Designing a nanobody against a Nocardioides simplex lipoprotein

The target is a lipoprotein from Nocardioides simplex, or possibly one domain of it: MTVTTRRSGLRNAALLLAFSALAAGCAGNDEEATVAGATVLIATGALDGESDVMVSGVVEKIGDCLGIKVEQTTYPLIWPRDAKVEDARVSLDDTSFGIGDELSGGGAFLPEPYPSQAPDIPEGCRSATGEVVLLSQLK

The binder starts as this nanobody: QVQLVESGGGLVRTGGSLRLSCAASGSVSGDSIWKWYRQAPGLQREWIATIFGNNLRLYASSVEGRFTGSRENEETVYLYLNNLEPEDTAVYYCEVHDREKGLSYWGQGTQVTVSS

Predicted complex (target, then binder):
């Protein structure tokens, strides 16, 4: 199994701060993008290129996050930086998505430790495998 | 298993460029995850780049814009190092992660030394 070297001391400290940020109104503006009460996870940095690894599934909640059900497993779904959340839907490339919609695109299944382009993933949103899905583009 | 061999390191002056290679002893799947790390003497290993599938790439902020990763084929990835500075001096390591087995394989590293 890939052994997670500490991605950073900030990750361990962030777990403590994440509890405090979730429990108090210390959550910053701009992190409250939601779809039907589920947090929409958006990449925090640029991606270079497009994946030829296809990910297909149905948009649904996983814990308090917006995710994607691929076969029998639901994963937290990280959207590209240009995704926008409005009217309880996620818009990308003139397409919008809500819970129950099918989504297919290039992407990756990311095991821990996550690259710095991944936002913090709340513990309650963790998939059965610990993986998250990073969407690089629609197809 | 898979055995990885890094190559292409060497001594280069500040501002110079190198191409590092990482070659696998067998095919890895198209959804494999290839990573580059480096470790300077006395410091912890630092993640610097990830290459997904054929060519989706992520970089640490410390190297973004200067380093470029690519996957040449199912067995080989490259890391192009440009505008090198003395702080880039390190042993550079390659890892491939087999997602199906949840296992990672590492190379032995290749030394990059950047002189003033």
């Amino acid at each position: 199994m890939t052994v997670t070297t500490r991605r950073s001391g900030l990750r361990n400290a962030a777990l403590l701060l994440a509890f405090s940020a979730l429990a108090a109104g210390c959550a910053g503006n701009d992190e409250e993008a939601t779809v039907a009460g589920a947090t929409v996870l958006i990449a925090t940095g640029a991606l270079d290129g497009e994946s030829d690894v296809m990910v297909s599934g149905v948009v649904e909640k996983i814990g308090d996050c917006l995710g994607i059900k691929v076969e029998q497993t639901t994963y937290p779904l990280i959207w590209p930086r240009d995704a926008k959340v409005e009217d309880a839907r996620v818009s990308l490339d003139d397409t919008s998505f809500g819970i129950g919609d099918e989504l297919s695109g290039g992407g990756a299944f990311l095991p821990e430790p996550y690259p710095s382009q991944a936002p913090d993933i709340p513990e309650g949103c963790r998939s059965a495998t610990g993986e998250v899905v990073l969407l690089s583009q629609l197809k | 298993q898979v055995q990885l061999v890094e190559s292409g390191g060497g001594l280069v002056r500040t501002g110079g460029s190198l191409r590092l290679s990482c070659a696998a002893s067998g095919s890895v799947s198209g959804d494999s995850i290839w990573k580059w790390y480096r470790q300077a003497p006395g410091l912890q290993r630092e993640w610097i780049a990830t290459i997904f599938g054929n060519n989706l790439r992520l970089y640490a902020s410390s190297v973004e814009g200067r380093f470029t990763g690519s996957r040449e084929n199912e067995e080989t990835v490259y890391l192009y190092l440009n505008n090198l500075e003395p702080e880039d001096t390190a042993v550079y390591y390659c890892e491939v992660h087999d997602r199906e087995k949840g296992l990672s394989y590492w190379g032995q590293g290749t030394q990059v030394t950047v002189s003033s």

The target site combines strand residues, notably G107 to L110, with loop residues including A46 to V53, P111, P115, Q117 and E131. Numbering runs sequentially along each chain, without an antibody scheme. All structures and outcomes here are computed predictions, and none has been checked by experiment. Each candidate is compared with the parent sequence, the best design up to that point.

1. What happens if we change F to R at position 52, in the binder's CDR2? Result: Computed binding goes down. F52 rests against target A108 and L110, whereas the R52 candidate cannot be placed reliably. A long, charged side chain probably suits this nonpolar patch poorly.

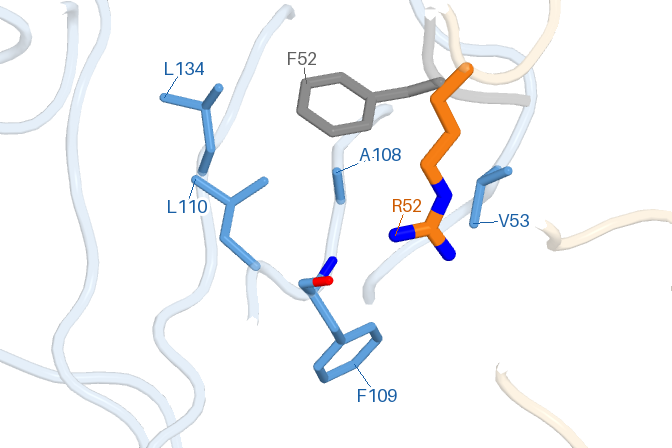
F to R at position 52 on the parent pose, with the old side chain gray, the new one orange, and target residues including A108 and L110 blue. Only one of the repeated predictions is pictured each time, with dashes for its possible hydrogen bonds; some don't hold up in repeat predictions, and the text doesn't count them.

2. How about H to R at position 97, in CDR3? Result: The change is expected to hurt. H97 lies against target P111, and with arginine the model settles on no convincing complex. A flat ring may match the proline better than a flexible, charged chain.

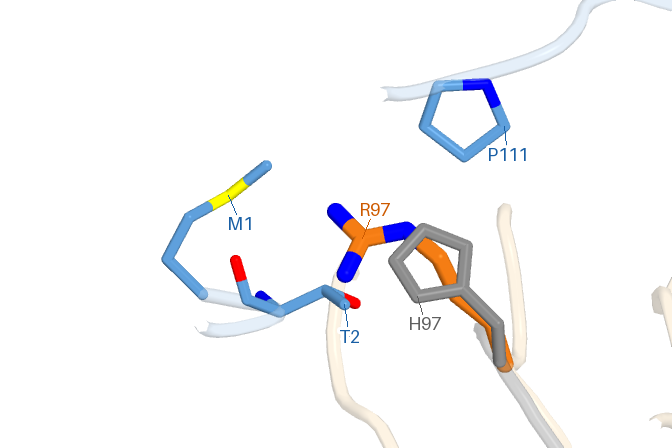
H to R at position 97 on the parent pose, with target M1, T2 and P111.

3. What follows from L to P at position 56 in CDR2, with S to Q at position 104 in CDR3? Result: The candidate comes out behind in the prediction. L56 touches target S51 and S136, while S104 has no steady partner. The new binding geometry is uncertain. Proline might distort CDR2, but the two changes cannot be judged separately.

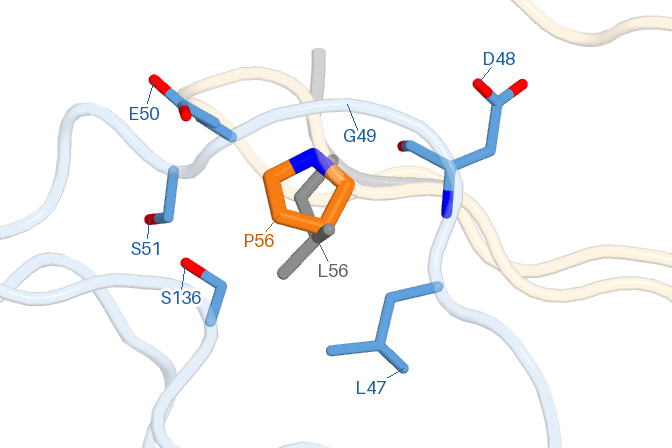
L to P at position 56 on the parent pose, with target L47 to S51 and S136.

4. Suppose CDR2 takes F to H at position 52 and N to Y at position 55? Result: Computed binding goes up sharply, and both changes enter the parent sequence. H52 meets target V53 and A108, where F52 met A108 and L110. N55 only grazed target D48 to E50, but Y55 leans on D52. Binder R57 loses its salt bridge to target D48. A better fit along this loop may outweigh that loss, though neither change can claim the credit alone.

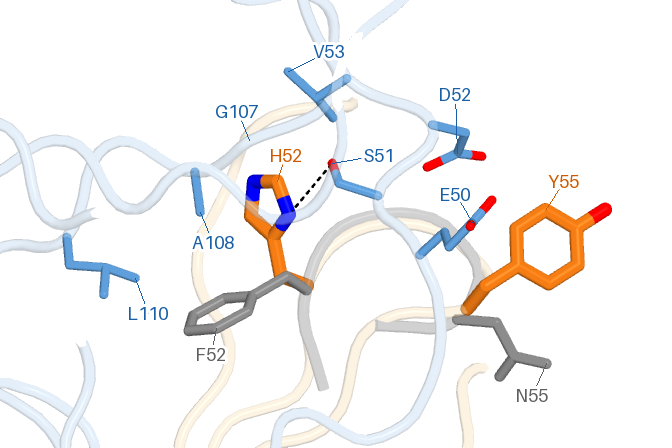
F to H at position 52 and N to Y at position 55, with target D52, V53, A108 and L110.

5. What does L to F at position 56 do? Result: The predicted effect is negative. L56 contacts target L47, S51 and S136. F56 keeps S51 but trades the others for A108 and L134, while binder H52 gains target F109. The new contacts evidently do not compensate, perhaps because leucine's shape fits better beside the loop.

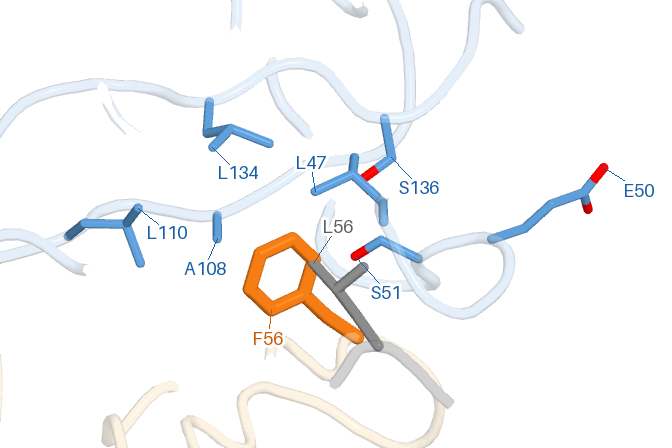
L to F at position 56, with target L47, S51, A108, L134 and S136.

6. And R to T at position 99, in CDR3? Result: This candidate is far inferior by the score. R99 lies against target F109 and E131 and forms a salt bridge with the latter. No dependable complex emerges with threonine, which is uncharged and probably too short to replace those contacts.

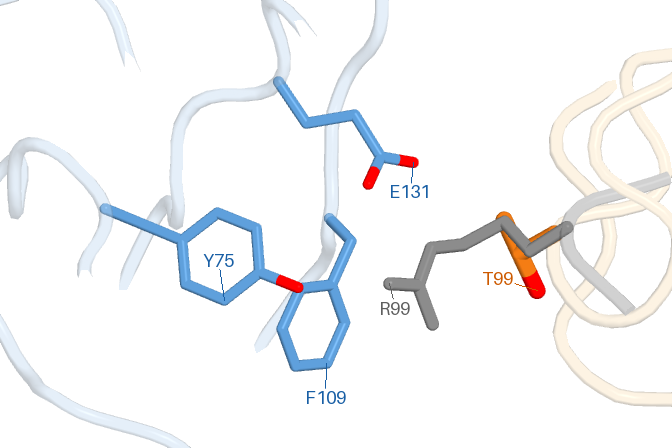
R to T at position 99 on the parent pose, with target Y75, F109 and E131.

7. What if we combine H to I at position 52 with L to Y at position 56? Result: The pair is expected to hurt badly. H52 touches target V53 and A108, and L56 touches L47, S51 and S136, but their replacements cannot be located with confidence. Losing the ring at 52 or adding bulk at 56 could be responsible.

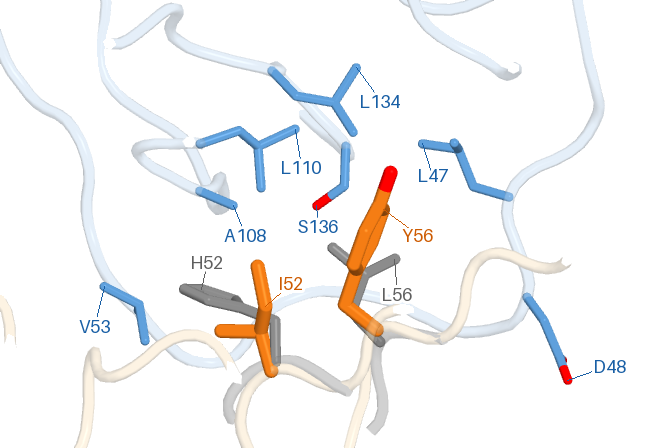
H to I at position 52 and L to Y at position 56 on the parent pose, with target L47, V53, A108 and S136.

8. How do G to S at position 53 in CDR2 and R to L at position 99 fare? Result: Computed binding drops steeply. G53 only brushes target D52, whereas R99 pairs with E131. The candidate's placement is unresolved. Leucine, like threonine, cannot form that salt bridge, which is a plausible cause, although serine may also strain the loop.

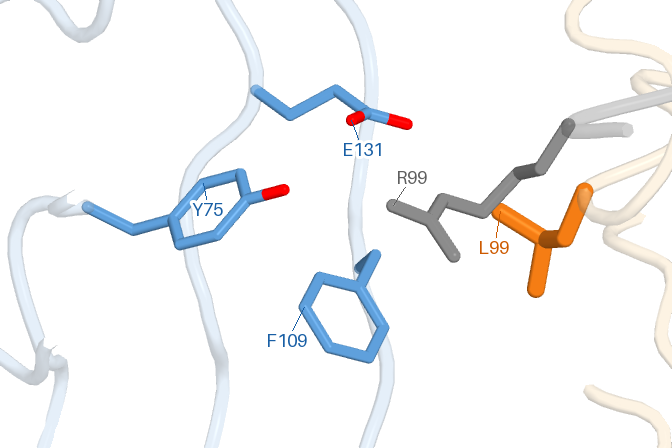
R to L at position 99 on the parent pose, with target Y75, F109 and E131.

9. What about R to I at position 57 in CDR2, with H to R at position 97? Result: The candidate falls far behind in the prediction. R57 shares a backbone hydrogen bond with target D48, and H97 meets P111. The altered binder finds no reliable position. R97 was already unfavorable alone, so isoleucine's share is unclear.

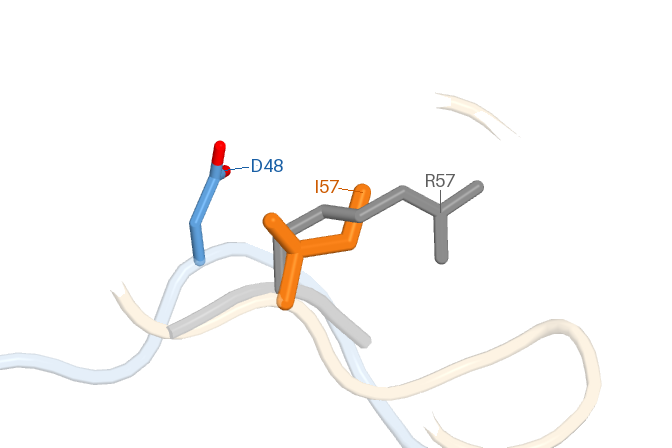
R to I at position 57 on the parent pose, with target D48.

10. Where do Y to N at position 55 and H to Y at position 97 take us? Result: The candidate comes out ahead in the prediction and becomes the parent sequence. Y55 rested on target D52, while the restored N55 only skims that loop. Y97 keeps histidine's contact with target P111. Its larger ring may cover the proline better, but this pair does not isolate that effect.

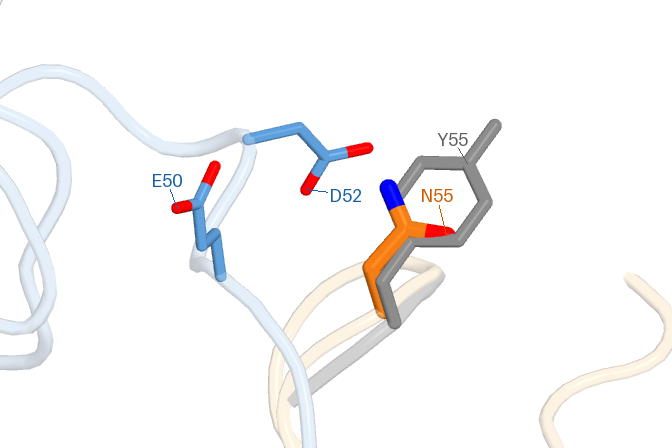
Y to N at position 55, with target E50 and D52.

11. What should we expect from Y to D at position 97? Result: The predicted effect is strongly negative. The ring that covered target P111 is gone, and the complex becomes uncertain. Aspartate offers little nonpolar surface and may be repelled by nearby target E131.

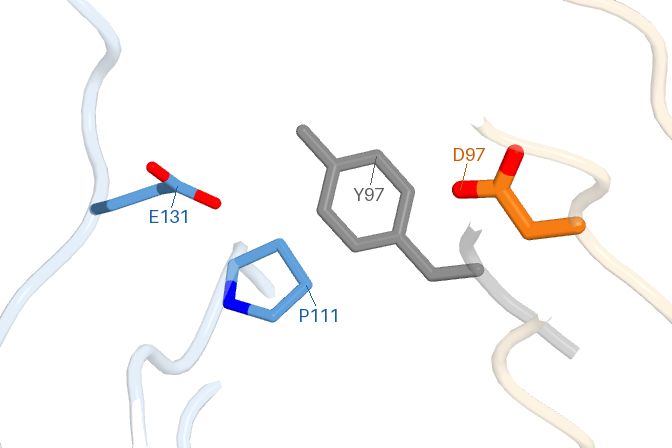
Y to D at position 97, with target P111 and E131.

12. And from G to A at position 30 in CDR1, with Y to H at position 97? Result: Computed binding goes down a long way. G30 scarcely reaches target V53, and Y97 sits on P111. The new contacts cannot be read reliably. Histidine supported a complex in earlier designs, so its return may not explain everything, and alanine could restrict CDR1.

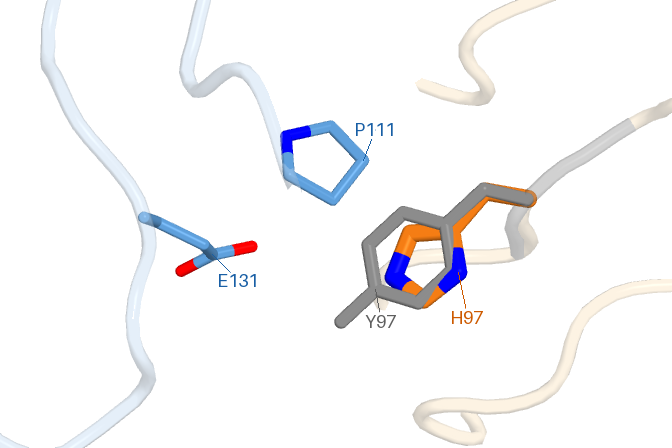
Y to H at position 97 on the parent pose, with target P111 and E131.

13. How does CDR2 respond to T to Q at position 50 and L to R at position 56? Result: By the score, the candidate is markedly inferior. T50 makes glancing contact with target P115, and L56 nestles against L47 and S51. No trustworthy arrangement is found for the pair. Charge beside target L47, or crowding from glutamine, might explain this.

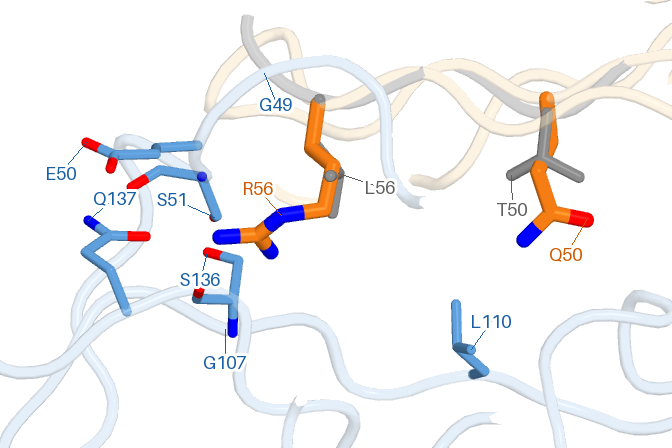
T to Q at position 50 and L to R at position 56 on the parent pose, with target E50, S51, L110 and S136.

14. What comes of R to Y at position 57? Result: It is expected to hurt. Y57 keeps the backbone hydrogen bond to target D48 but loses arginine's packing and salt bridge there. Binder N55 gains a backbone bond to target E50, apparently too little to offset the missing charge pair.

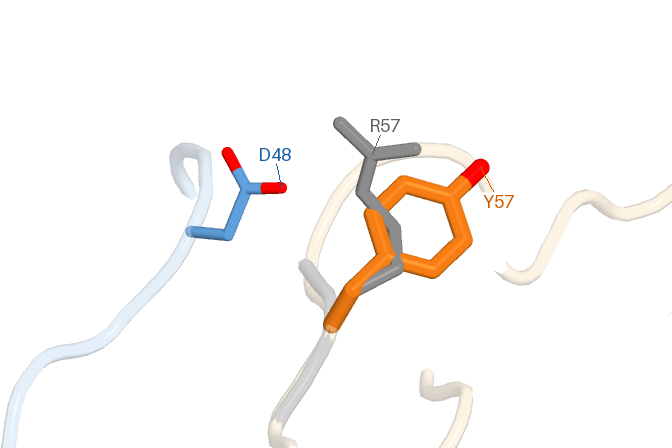
R to Y at position 57, with target D48.

15. Suppose we make L to H at position 56 and Y to T at position 59, both in CDR2? Result: The prediction puts this candidate far behind. L56 contacts target L47 and S51, while Y59 lies against D48 and hydrogen bonds through its backbone to Q117. The candidate has no well-defined placement. Added polarity at 56 and the missing ring at 59 are both possible causes.

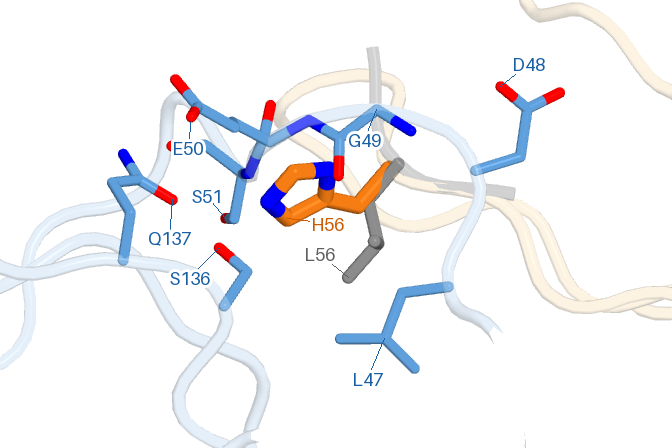
L to H at position 56 on the parent pose, with target L47 to S51, S136 and Q137.

16. What happens with I to L at position 33, in CDR1? Result: The change is expected to help, and it joins the parent sequence. I33 touches target P111, whereas L33 reaches both L110 and P111. Elsewhere, binder N55 gains a backbone bond to target E50, and binder K35 loses its hydrogen bond to the backbone of target P113. Moving the side chain's branch outward seems to improve the nonpolar fit.

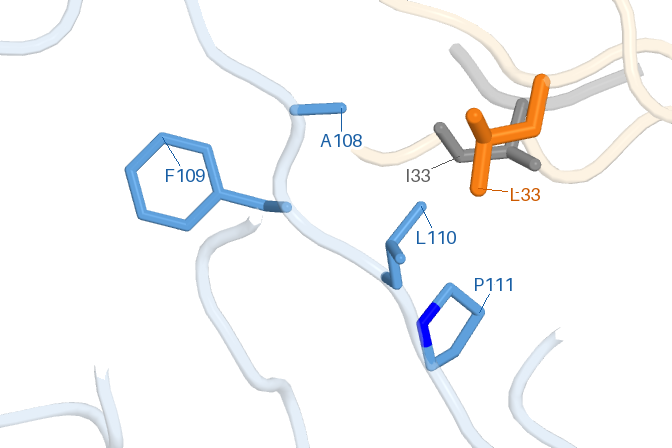
I to L at position 33, with target A108 to P111.

17. How does Y to R at position 97 compare? Result: Computed binding falls heavily. R97 still touches target P111 but lacks tyrosine's hydrogen bond to E131. Binder N55 also loses its bond to target E50, and binder L56 and L58 both lose target L47. A nearby acid is evidently not enough to favor arginine, and the distant losses suggest the whole binder shifts.

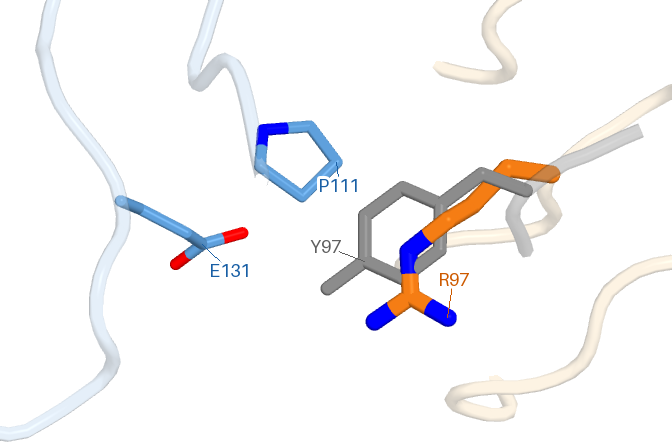
Y to R at position 97, with target P111 and E131.

18. What about G to V at position 30 with N to S at position 55? Result: Predicted binding is essentially unchanged, so the parent sequence stays. V30, like glycine, hardly meets target V53. S55 hydrogen bonds to the backbone of target E50, replacing the backbone-to-backbone bond from N55, which may be an even trade.

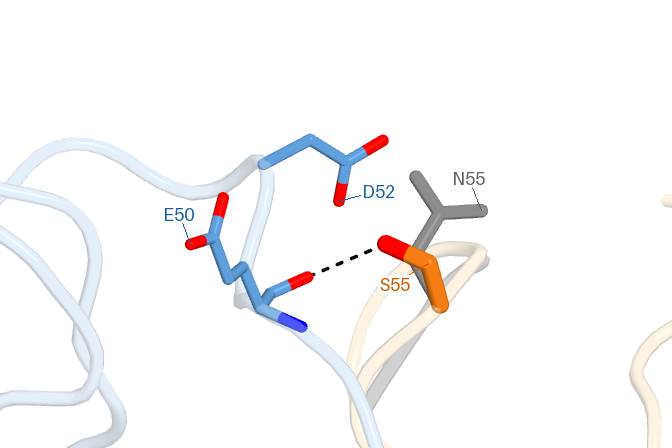
N to S at position 55, with target E50 and D52.

The best design overall is candidate 16, carrying I to L at position 33, F to H at position 52 and H to Y at position 97. It comes out far ahead of the start in the prediction, with a confidently modelled interface.

Its sequence is: QVQLVESGGGLVRTGGSLRLSCAASGSVSGDSLWKWYRQAPGLQREWIATIHGNNLRLYASSVEGRFTGSRENEETVYLYLNNLEPEDTAVYYCEVYDREKGLSYWGQGTQVTVSS

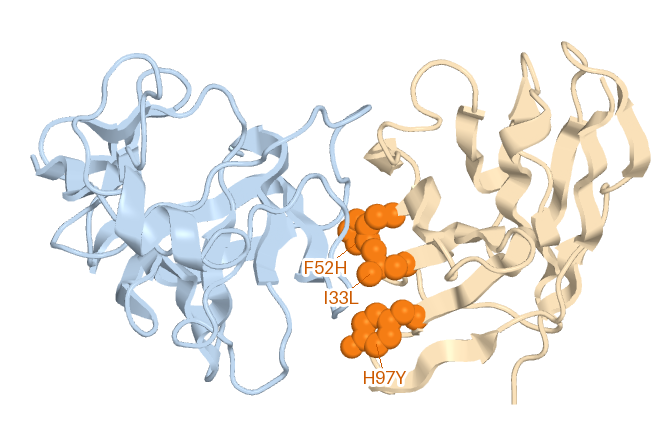
The final complex, with the target pale blue, the binder pale orange, and side chains that differ from the start as orange spheres.

What, then, does this target want? Around target F109 to P111 and E131, the predictions favor leucine at binder position 33, tyrosine at 97 and arginine at 99. These supply nonpolar packing, a ring that can also hydrogen bond, and a long, positive side chain that pairs with target E131 and bonds to Y75.

Along the target's acidic loop, they favor a CDR2 that mixes polar bonds with compact packing. Binder H52 bonds to target S51, N54 to D52, and R57 pairs with D48, while binder L56 covers target L47. Binder W47, L58 and Y59 add contacts around target P115 and Q117, though none is varied alone. Position 55 appears more tolerant.

The predictions argue against arginine at 52, either arginine or aspartate at 97, and giving up the arginines at 57 and 99. They also favor keeping leucine at 56, since every candidate that replaces it falls behind, although only phenylalanine is tried there on its own.